Client: How does a binder grip a site where aromatic rings and an isoleucine lie among charged side chains and exposed backbone? The target is a putative peptidoglycan binding protein from Kitasatospora, possibly one domain of it, and the design is a 71-residue minibinder.

Target: MSRVFRVIAATALAVSGLWIGTAQASAASLPTCTKQDFFFYKPVADNGSDSCIMGYGNQGDGVVALQRALAQCNNIFIGVDGIYGSETKSAVVQIQRAAGITQDGVYGPNTRSHMHFLYIGGSTPYCI

Starting binder: QSLEEIMEELLRLRKIAMPEVDFDALRGMEPRDFIHEVGKHLKKLGPSDLSQKILDVFDKYIERYVKDLNQ

Consultant: It has to cover greasy surface while compensating any polar groups it takes out of water. The starting design approaches with helices 3 and 4. Every verdict on binding here, like every structure, is computed rather than measured.

Client: In helix 3, binder Arg32 hydrogen-bonds to the backbone of target Met115 and touches target Ile128, while binder Leu42 rests on target Phe39. If our first trial is Arg32Glu/Leu42Glu, do we lose affinity?

Consultant: Yes, predicted affinity falls, and no reliable bound arrangement emerges. Glutamate cannot donate arginine's hydrogen bond and is a poor neighbour for a phenyl ring, so either substitution could be responsible.

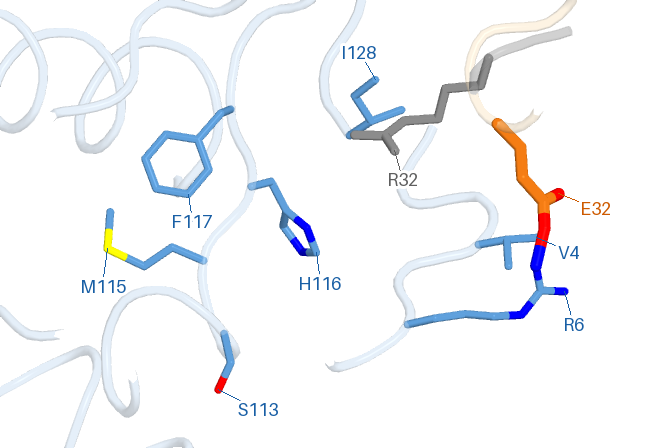
Arg32Glu, with the old side chain in gray, the new one in orange, and target residues including Met115 and Ile128 in blue. The close-ups each come from a single predicted structure, whose polar contacts are dashed; the description keeps to bonds found in a majority of the models.

Client: Binder His36, also in helix 3, touches target Phe40 and Phe117 and hydrogen-bonds to target Lys42 and the Ile128 backbone. Is binding better after His36Phe, or not?

Consultant: Better, yes, by a large predicted margin. Phe36 lies against target Phe40, Lys42 and Ile128. Binder Arg32 picks up the bond to the Ile128 backbone, while binder Lys40 loses some contact with target Asp50. A nonpolar ring probably suits this patch because it costs less to take out of water. His36Phe enters the working design.

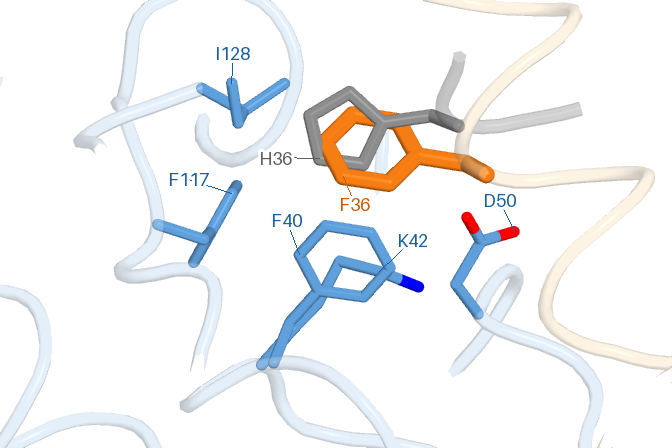
His36Phe beside target Phe40, Lys42, Phe117 and Ile128.

Client: Binder Arg32 now bonds to the target backbone at both places. Binder Ile35 touches target Phe40 and Ile128, Lys40 pairs with target Asp50, and Phe58 in helix 4 meets target Phe39 and Tyr119. Can you tell me whether Arg32Asn/Ile35Leu/Lys40Tyr/Phe58Leu damages the interface?

Consultant: Yes, predicted binding suffers badly, with no convincing placement. Asparagine may be too short to reach the backbone, and tyrosine cannot keep the salt bridge, but the effects are inseparable.

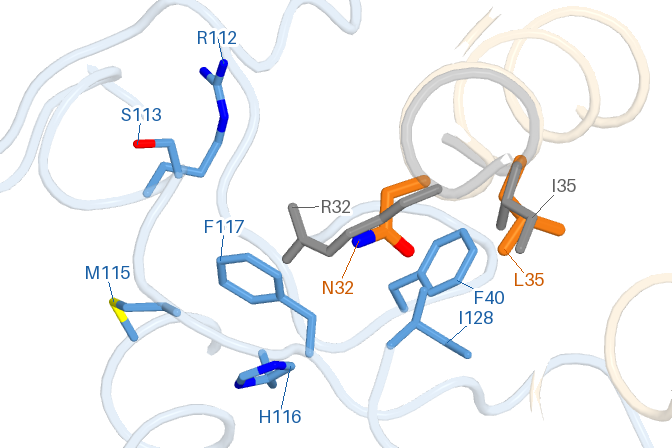
Arg32Asn and Ile35Leu, overlaid on the earlier pose, near target Phe40, Met115 and Ile128.

Client: Binder Phe36 sits on target Phe40, Lys42 and Ile128, and Lys43 on target Phe38. In helix 4, Ile62 spans target Tyr119, Tyr126 and Ile128, and Glu63 touches target Tyr126. Is the Phe36Leu/Lys43Phe/Ile62Val/Glu63Gly variant a weaker or stronger partner?

Consultant: Much weaker, the prediction suggests, and the binder shifts. Leu36 keeps only target Phe40, Phe43 stays on target Phe38, and Gly63 hardly reaches target Tyr126. Binder Val62 and Ile35 both lose target Ile128, although Lys40 regains packing against target Asp50. The smaller side chains probably leave the site underfilled.

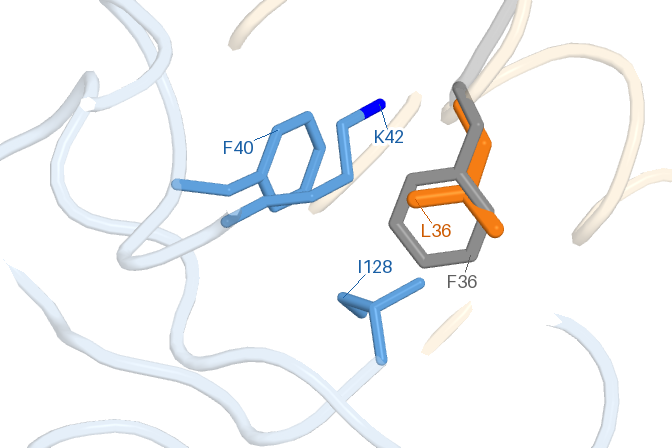
Phe36Leu, with the old binder overlaid on the new pose, beside target Phe40, Lys42 and Ile128.

Client: Consider Arg32Glu/Gly39Trp, replacing the backbone-bonding arginine and a helix 3 glycine that grazes target Phe39. Does it raise, lower, or preserve binding?

Consultant: It lowers predicted binding sharply, leaving the complex uncertain. Arginine's hydrogen bonds are forfeited, and tryptophan may not fit where glycine did.

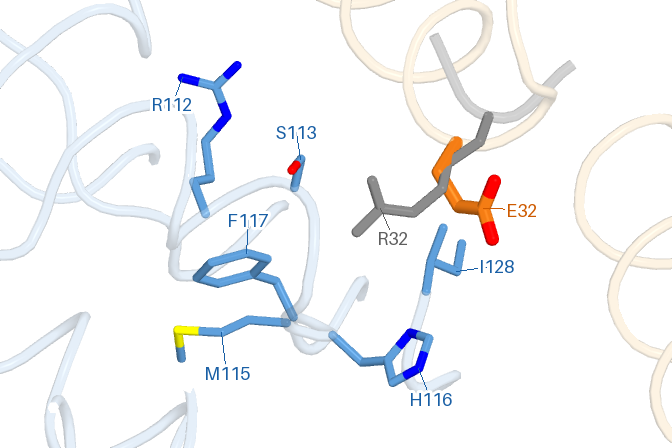
Arg32Glu near target Met115, His116 and Ile128.

Client: Binder Asp59, in helix 4, hydrogen-bonds to target Tyr119. Say we engineer in Asp59Glu. Gain, loss, or no real change?

Consultant: No real change is predicted. Glu59 leans against the tyrosine in place of bonding to it, apparently an even trade. The working design keeps Asp59.

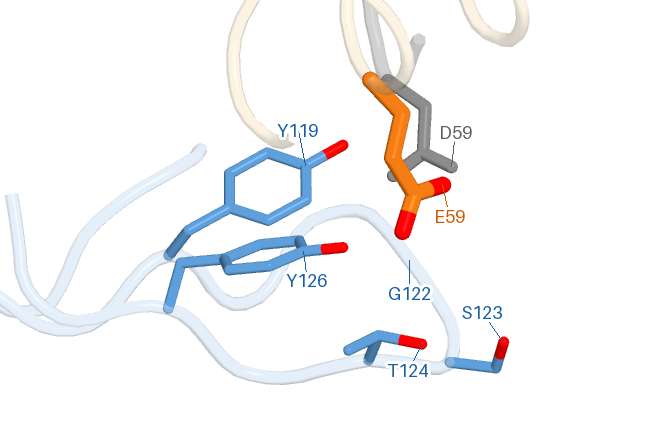
Asp59Glu beside target Tyr119 and Tyr126.

Client: Binder Phe23, in helix 2, has no lasting contact with the target. If we change it along with that aspartate, making Phe23Val/Asp59Glu, do we lose affinity?

Consultant: No, predicted affinity is kept. Val23 also stays off the interface, while Glu59 both touches and hydrogen-bonds to target Tyr119. Either acid seems to serve, and the working design stands.

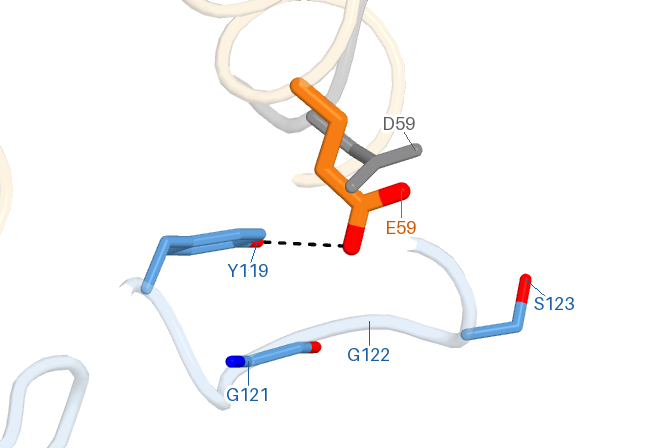
Asp59Glu near target Tyr119, Gly121 and Gly122.

Client: Binder Lys43 touches target Phe38, and Ile62 nestles among target Tyr119, Tyr126 and Ile128. Is binding better after Lys43Trp/Ile62Tyr, or not?

Consultant: It is predicted to be far worse, with no dependable docking. One or both rings may be too bulky for the space.

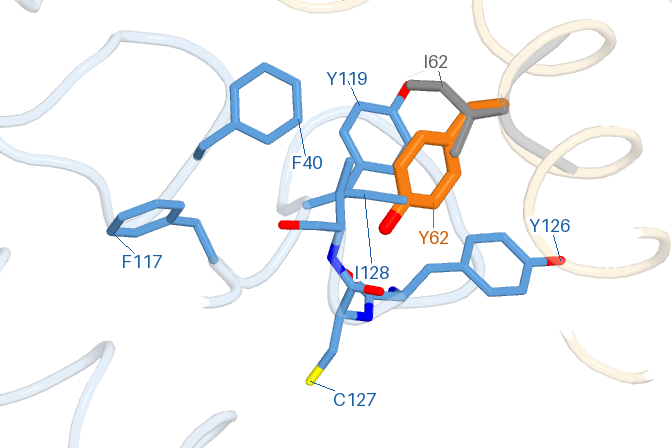
Ile62Tyr, overlaid on the earlier pose, among target Tyr119, Tyr126 and Ile128.

Client: Binder Glu37, in helix 3, makes no persistent target contact, whereas Lys43 lies on target Phe38. Would you be able to tell me whether Glu37Lys/Lys43Glu damages the interface?

Consultant: No, it is expected to benefit binding. Lys37 stays uninvolved, and Glu43 still touches target Phe38, despite the like charge of target Asp37 nearby. Binder Lys40 leaves target Asp50 for a salt bridge with target Asp37 and a hydrogen bond to the target's Gly48 backbone. That rearrangement may explain the gain, and both substitutions join the working design.

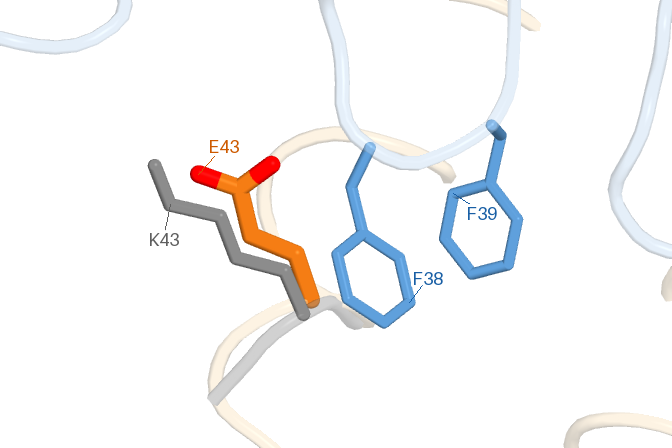
Lys43Glu beside target Phe38 and Phe39.

Client: Binder Glu63 rests against target Tyr126. Is the Glu63Ile variant a weaker or stronger partner?

Consultant: Weaker, going by the prediction. Ile63 still touches that tyrosine, but binder Ile62 no longer does. The branched side chain may disturb its neighbour's fit.

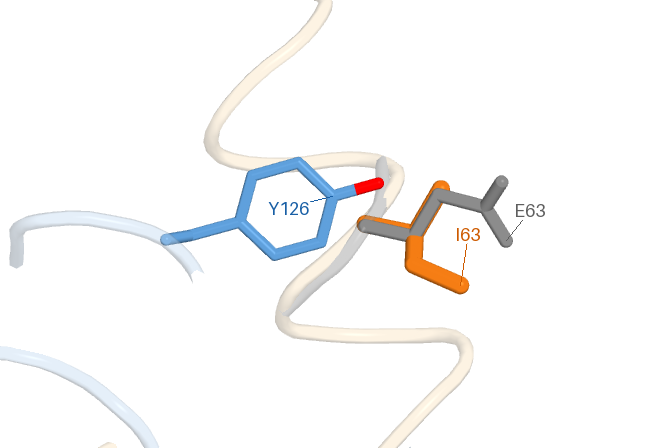
Glu63Ile beside target Tyr126.

Client: Binder Lys40 holds target Asp37 and Gly48, Leu42 meets target Phe39, Phe58 meets target Phe39 and Tyr119, and Tyr65 in helix 4 covers target Ile128. Consider Lys40Tyr/Leu42Phe/Phe58Glu/Tyr65Arg. Does it raise, lower, or preserve binding?

Consultant: It greatly lowers computed binding, and no trustworthy complex forms. Losing a salt bridge while putting charges against nonpolar surface is a plausible cause.

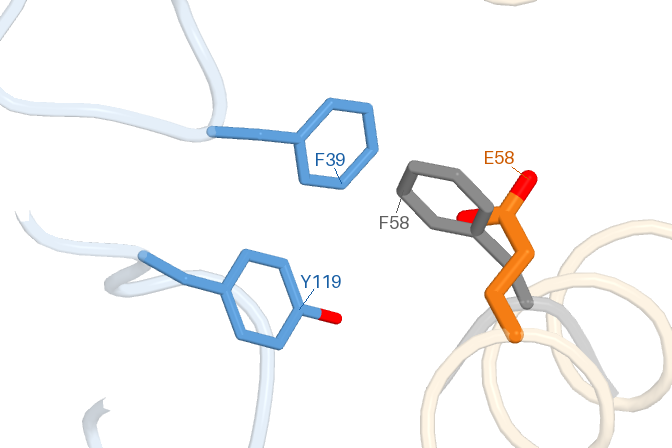
Phe58Glu, overlaid on the earlier pose, near target Phe39 and Tyr119.

Client: Binder Glu43 touches target Phe38 near target Asp37, while Gln52 in helix 4 has no regular target partner. Say we introduce Glu43Lys/Gln52Arg. Gain, loss, or no real change?

Consultant: A predicted loss. Lys43 still touches target Phe38 and Arg52 finds no partner, but binder Lys40 lets go of target Asp37 and Gly48. Since binder Lys37 is still present, this suggests that Glu43 helps position Lys40, though no trial isolates it.

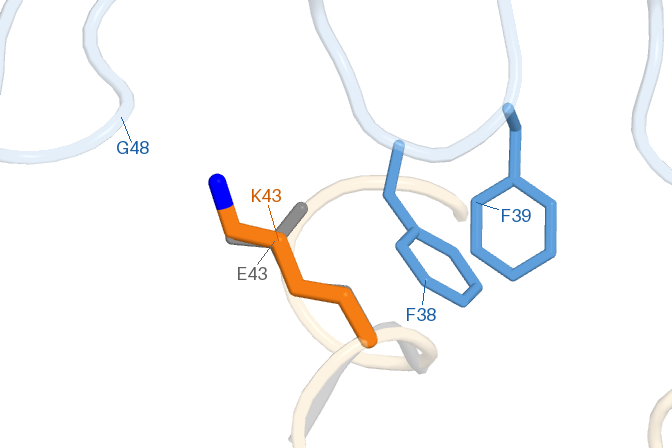
Glu43Lys near target Phe38, Phe39 and Gly48.

Client: Binder Phe36 contacts target Phe40, Lys42 and Ile128. If we revert it with Phe36His, do we lose affinity?

Consultant: Yes, modelled affinity falls steeply. Histidine recovers its hydrogen bonds and touches target Phe40, Phe117 and Ile128. However, binder Arg32 loses its bond to the Ile128 backbone, and binder Tyr65 slips off that residue. Histidine may compete with arginine for the backbone, so its own bonds come at a price.

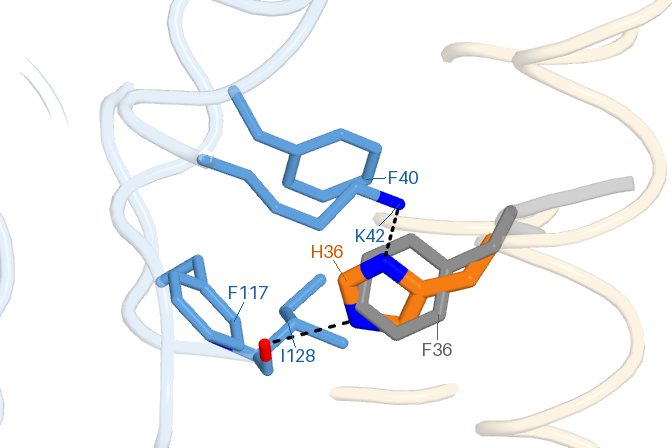
Phe36His among target Phe40, Lys42, Phe117 and Ile128.

Client: Along helix 4, binder Leu55 and Phe58 touch target Phe39, while Phe58, Asp59 and Ile62 meet target Tyr119, with Ile62 also reaching target Tyr126 and Ile128. Is binding better after Leu55Phe/Phe58Leu/Asp59Glu/Ile62Phe, or not?

Consultant: It is far worse in the prediction, and the binder's position is unresolved. Asp59Glu was harmless alone, so the reshaped hydrophobic side chains are the likelier cause.

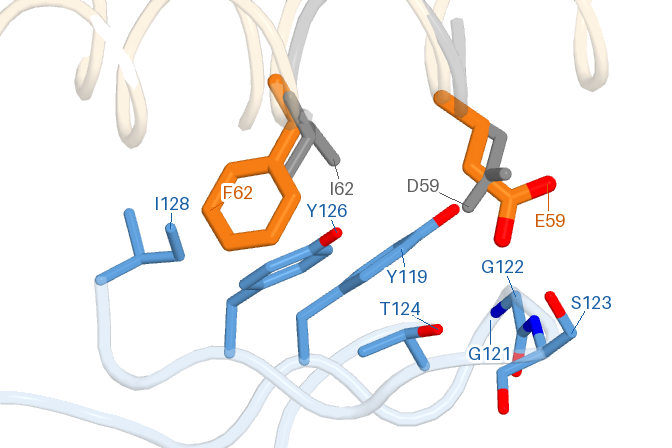
Ile62Phe and Asp59Glu, overlaid on the earlier pose, near target Tyr119, Tyr126 and Ile128.

Client: Binder Phe23 and Pro31, the latter in helix 3, lack stable target contacts. Phe58 touches target Phe39 and Tyr119, and Asp59 bonds to that tyrosine. Can you tell me whether Phe23Val/Pro31Lys/Phe58Tyr/Asp59Glu damages the interface?

Consultant: No, predicted binding benefits, and all four enter the working design. Val23 and Lys31 stay off the interface, Tyr58 only brushes target Phe40 and Tyr119, and Glu59 both touches and bonds to target Tyr119. Phe23Val/Asp59Glu was neutral earlier, which points toward Pro31Lys or Phe58Tyr, but the contacts do not explain the gain.

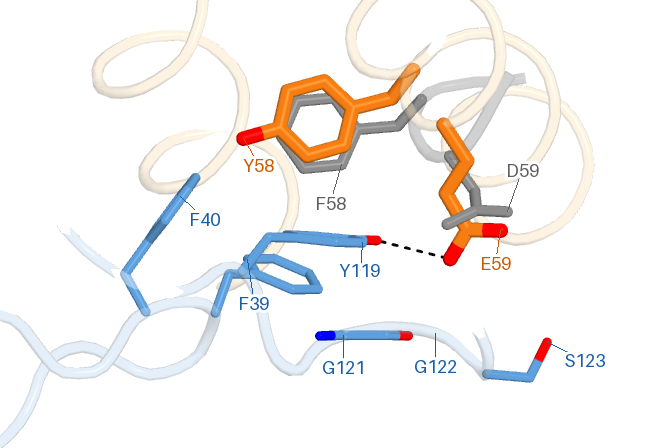
Asp59Glu and Phe58Tyr near target Phe39, Phe40 and Tyr119.

Client: With binder Glu43 on target Phe38 and Glu59 bonded to target Tyr119, is the Glu43Lys/Glu59Phe variant a weaker or stronger partner?

Consultant: Far weaker, as modelled, with no credible binding mode. Phenylalanine cannot keep that hydrogen bond, and losing Glu43 may again unsettle binder Lys40.

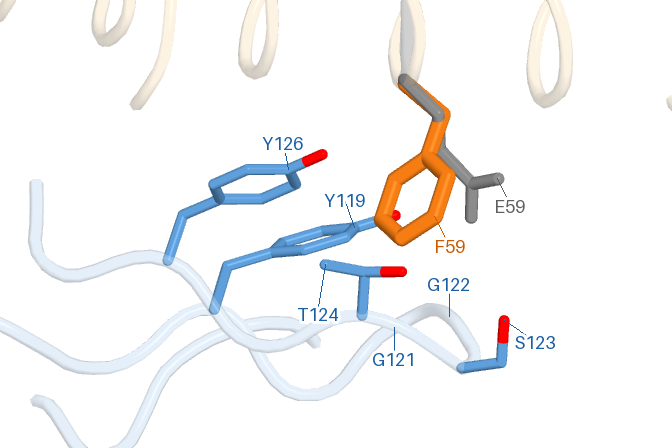
Glu59Phe, overlaid on the earlier pose, near target Tyr119 and Tyr126.

Client: Binder Gly39 skims target Phe39, Glu43 touches target Phe38, Tyr58 brushes target Phe40 and Tyr119, and Ile62 contacts target Tyr119, Tyr126 and Ile128. Consider Gly39Arg/Glu43Ala/Tyr58Trp/Ile62Leu. Does it raise, lower, or preserve binding?

Consultant: It lowers expected binding severely, and the binder cannot be placed with confidence. Crowding at binder position 39 or 58 is possible, but any of the four could contribute.

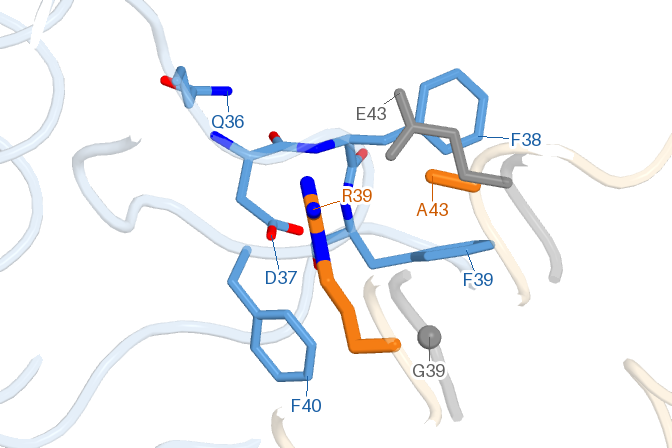
Gly39Arg and Glu43Ala, overlaid on the earlier pose, near target Asp37, Phe38 and Phe39.

Client: Which design comes out best overall?

Consultant: The one carrying Phe23Val/Pro31Lys/His36Phe/Glu37Lys/Lys43Glu/Phe58Tyr/Asp59Glu. It is predicted to bind far better than the start, with a confidently modelled interface.

Final binder: QSLEEIMEELLRLRKIAMPEVDVDALRGMEKRDFIFKVGKHLEKLGPSDLSQKILDVYEKYIERYVKDLNQ

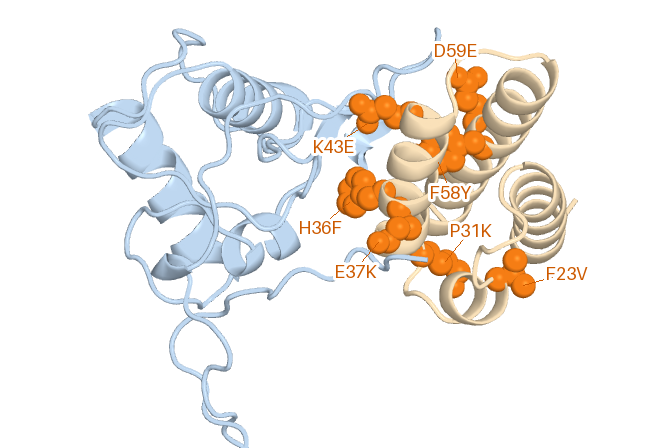
The final complex, with the target in pale blue, the binder in pale orange, and side chains that differ from the start as orange spheres.

Client: So what does this target want from a binder?

Consultant: The predictions most clearly favor phenylalanine over histidine at binder position 36, against target Phe40, Lys42 and Ile128. The favored design surrounds it with nonpolar contacts: binder Ile35 and Tyr65 on target Ile128, Leu42 and Leu55 on target Phe39, Val66 on target Tyr126, and Ile62 among target Tyr119, Tyr126 and Ile128.

Among polar binder residues, they favor Arg32 for the target's Met115 and Ile128 backbone, Lys40 for target Asp37 and Gly48 with Glu43 nearby, an acid at 59 for target Tyr119, and glutamate over isoleucine at 63. They disfavor charges in place of the hydrophobic contacts, bulk at binder Gly39, and replacing binder Arg32 or Ile62, though those warnings all rest on substitutions made in combination.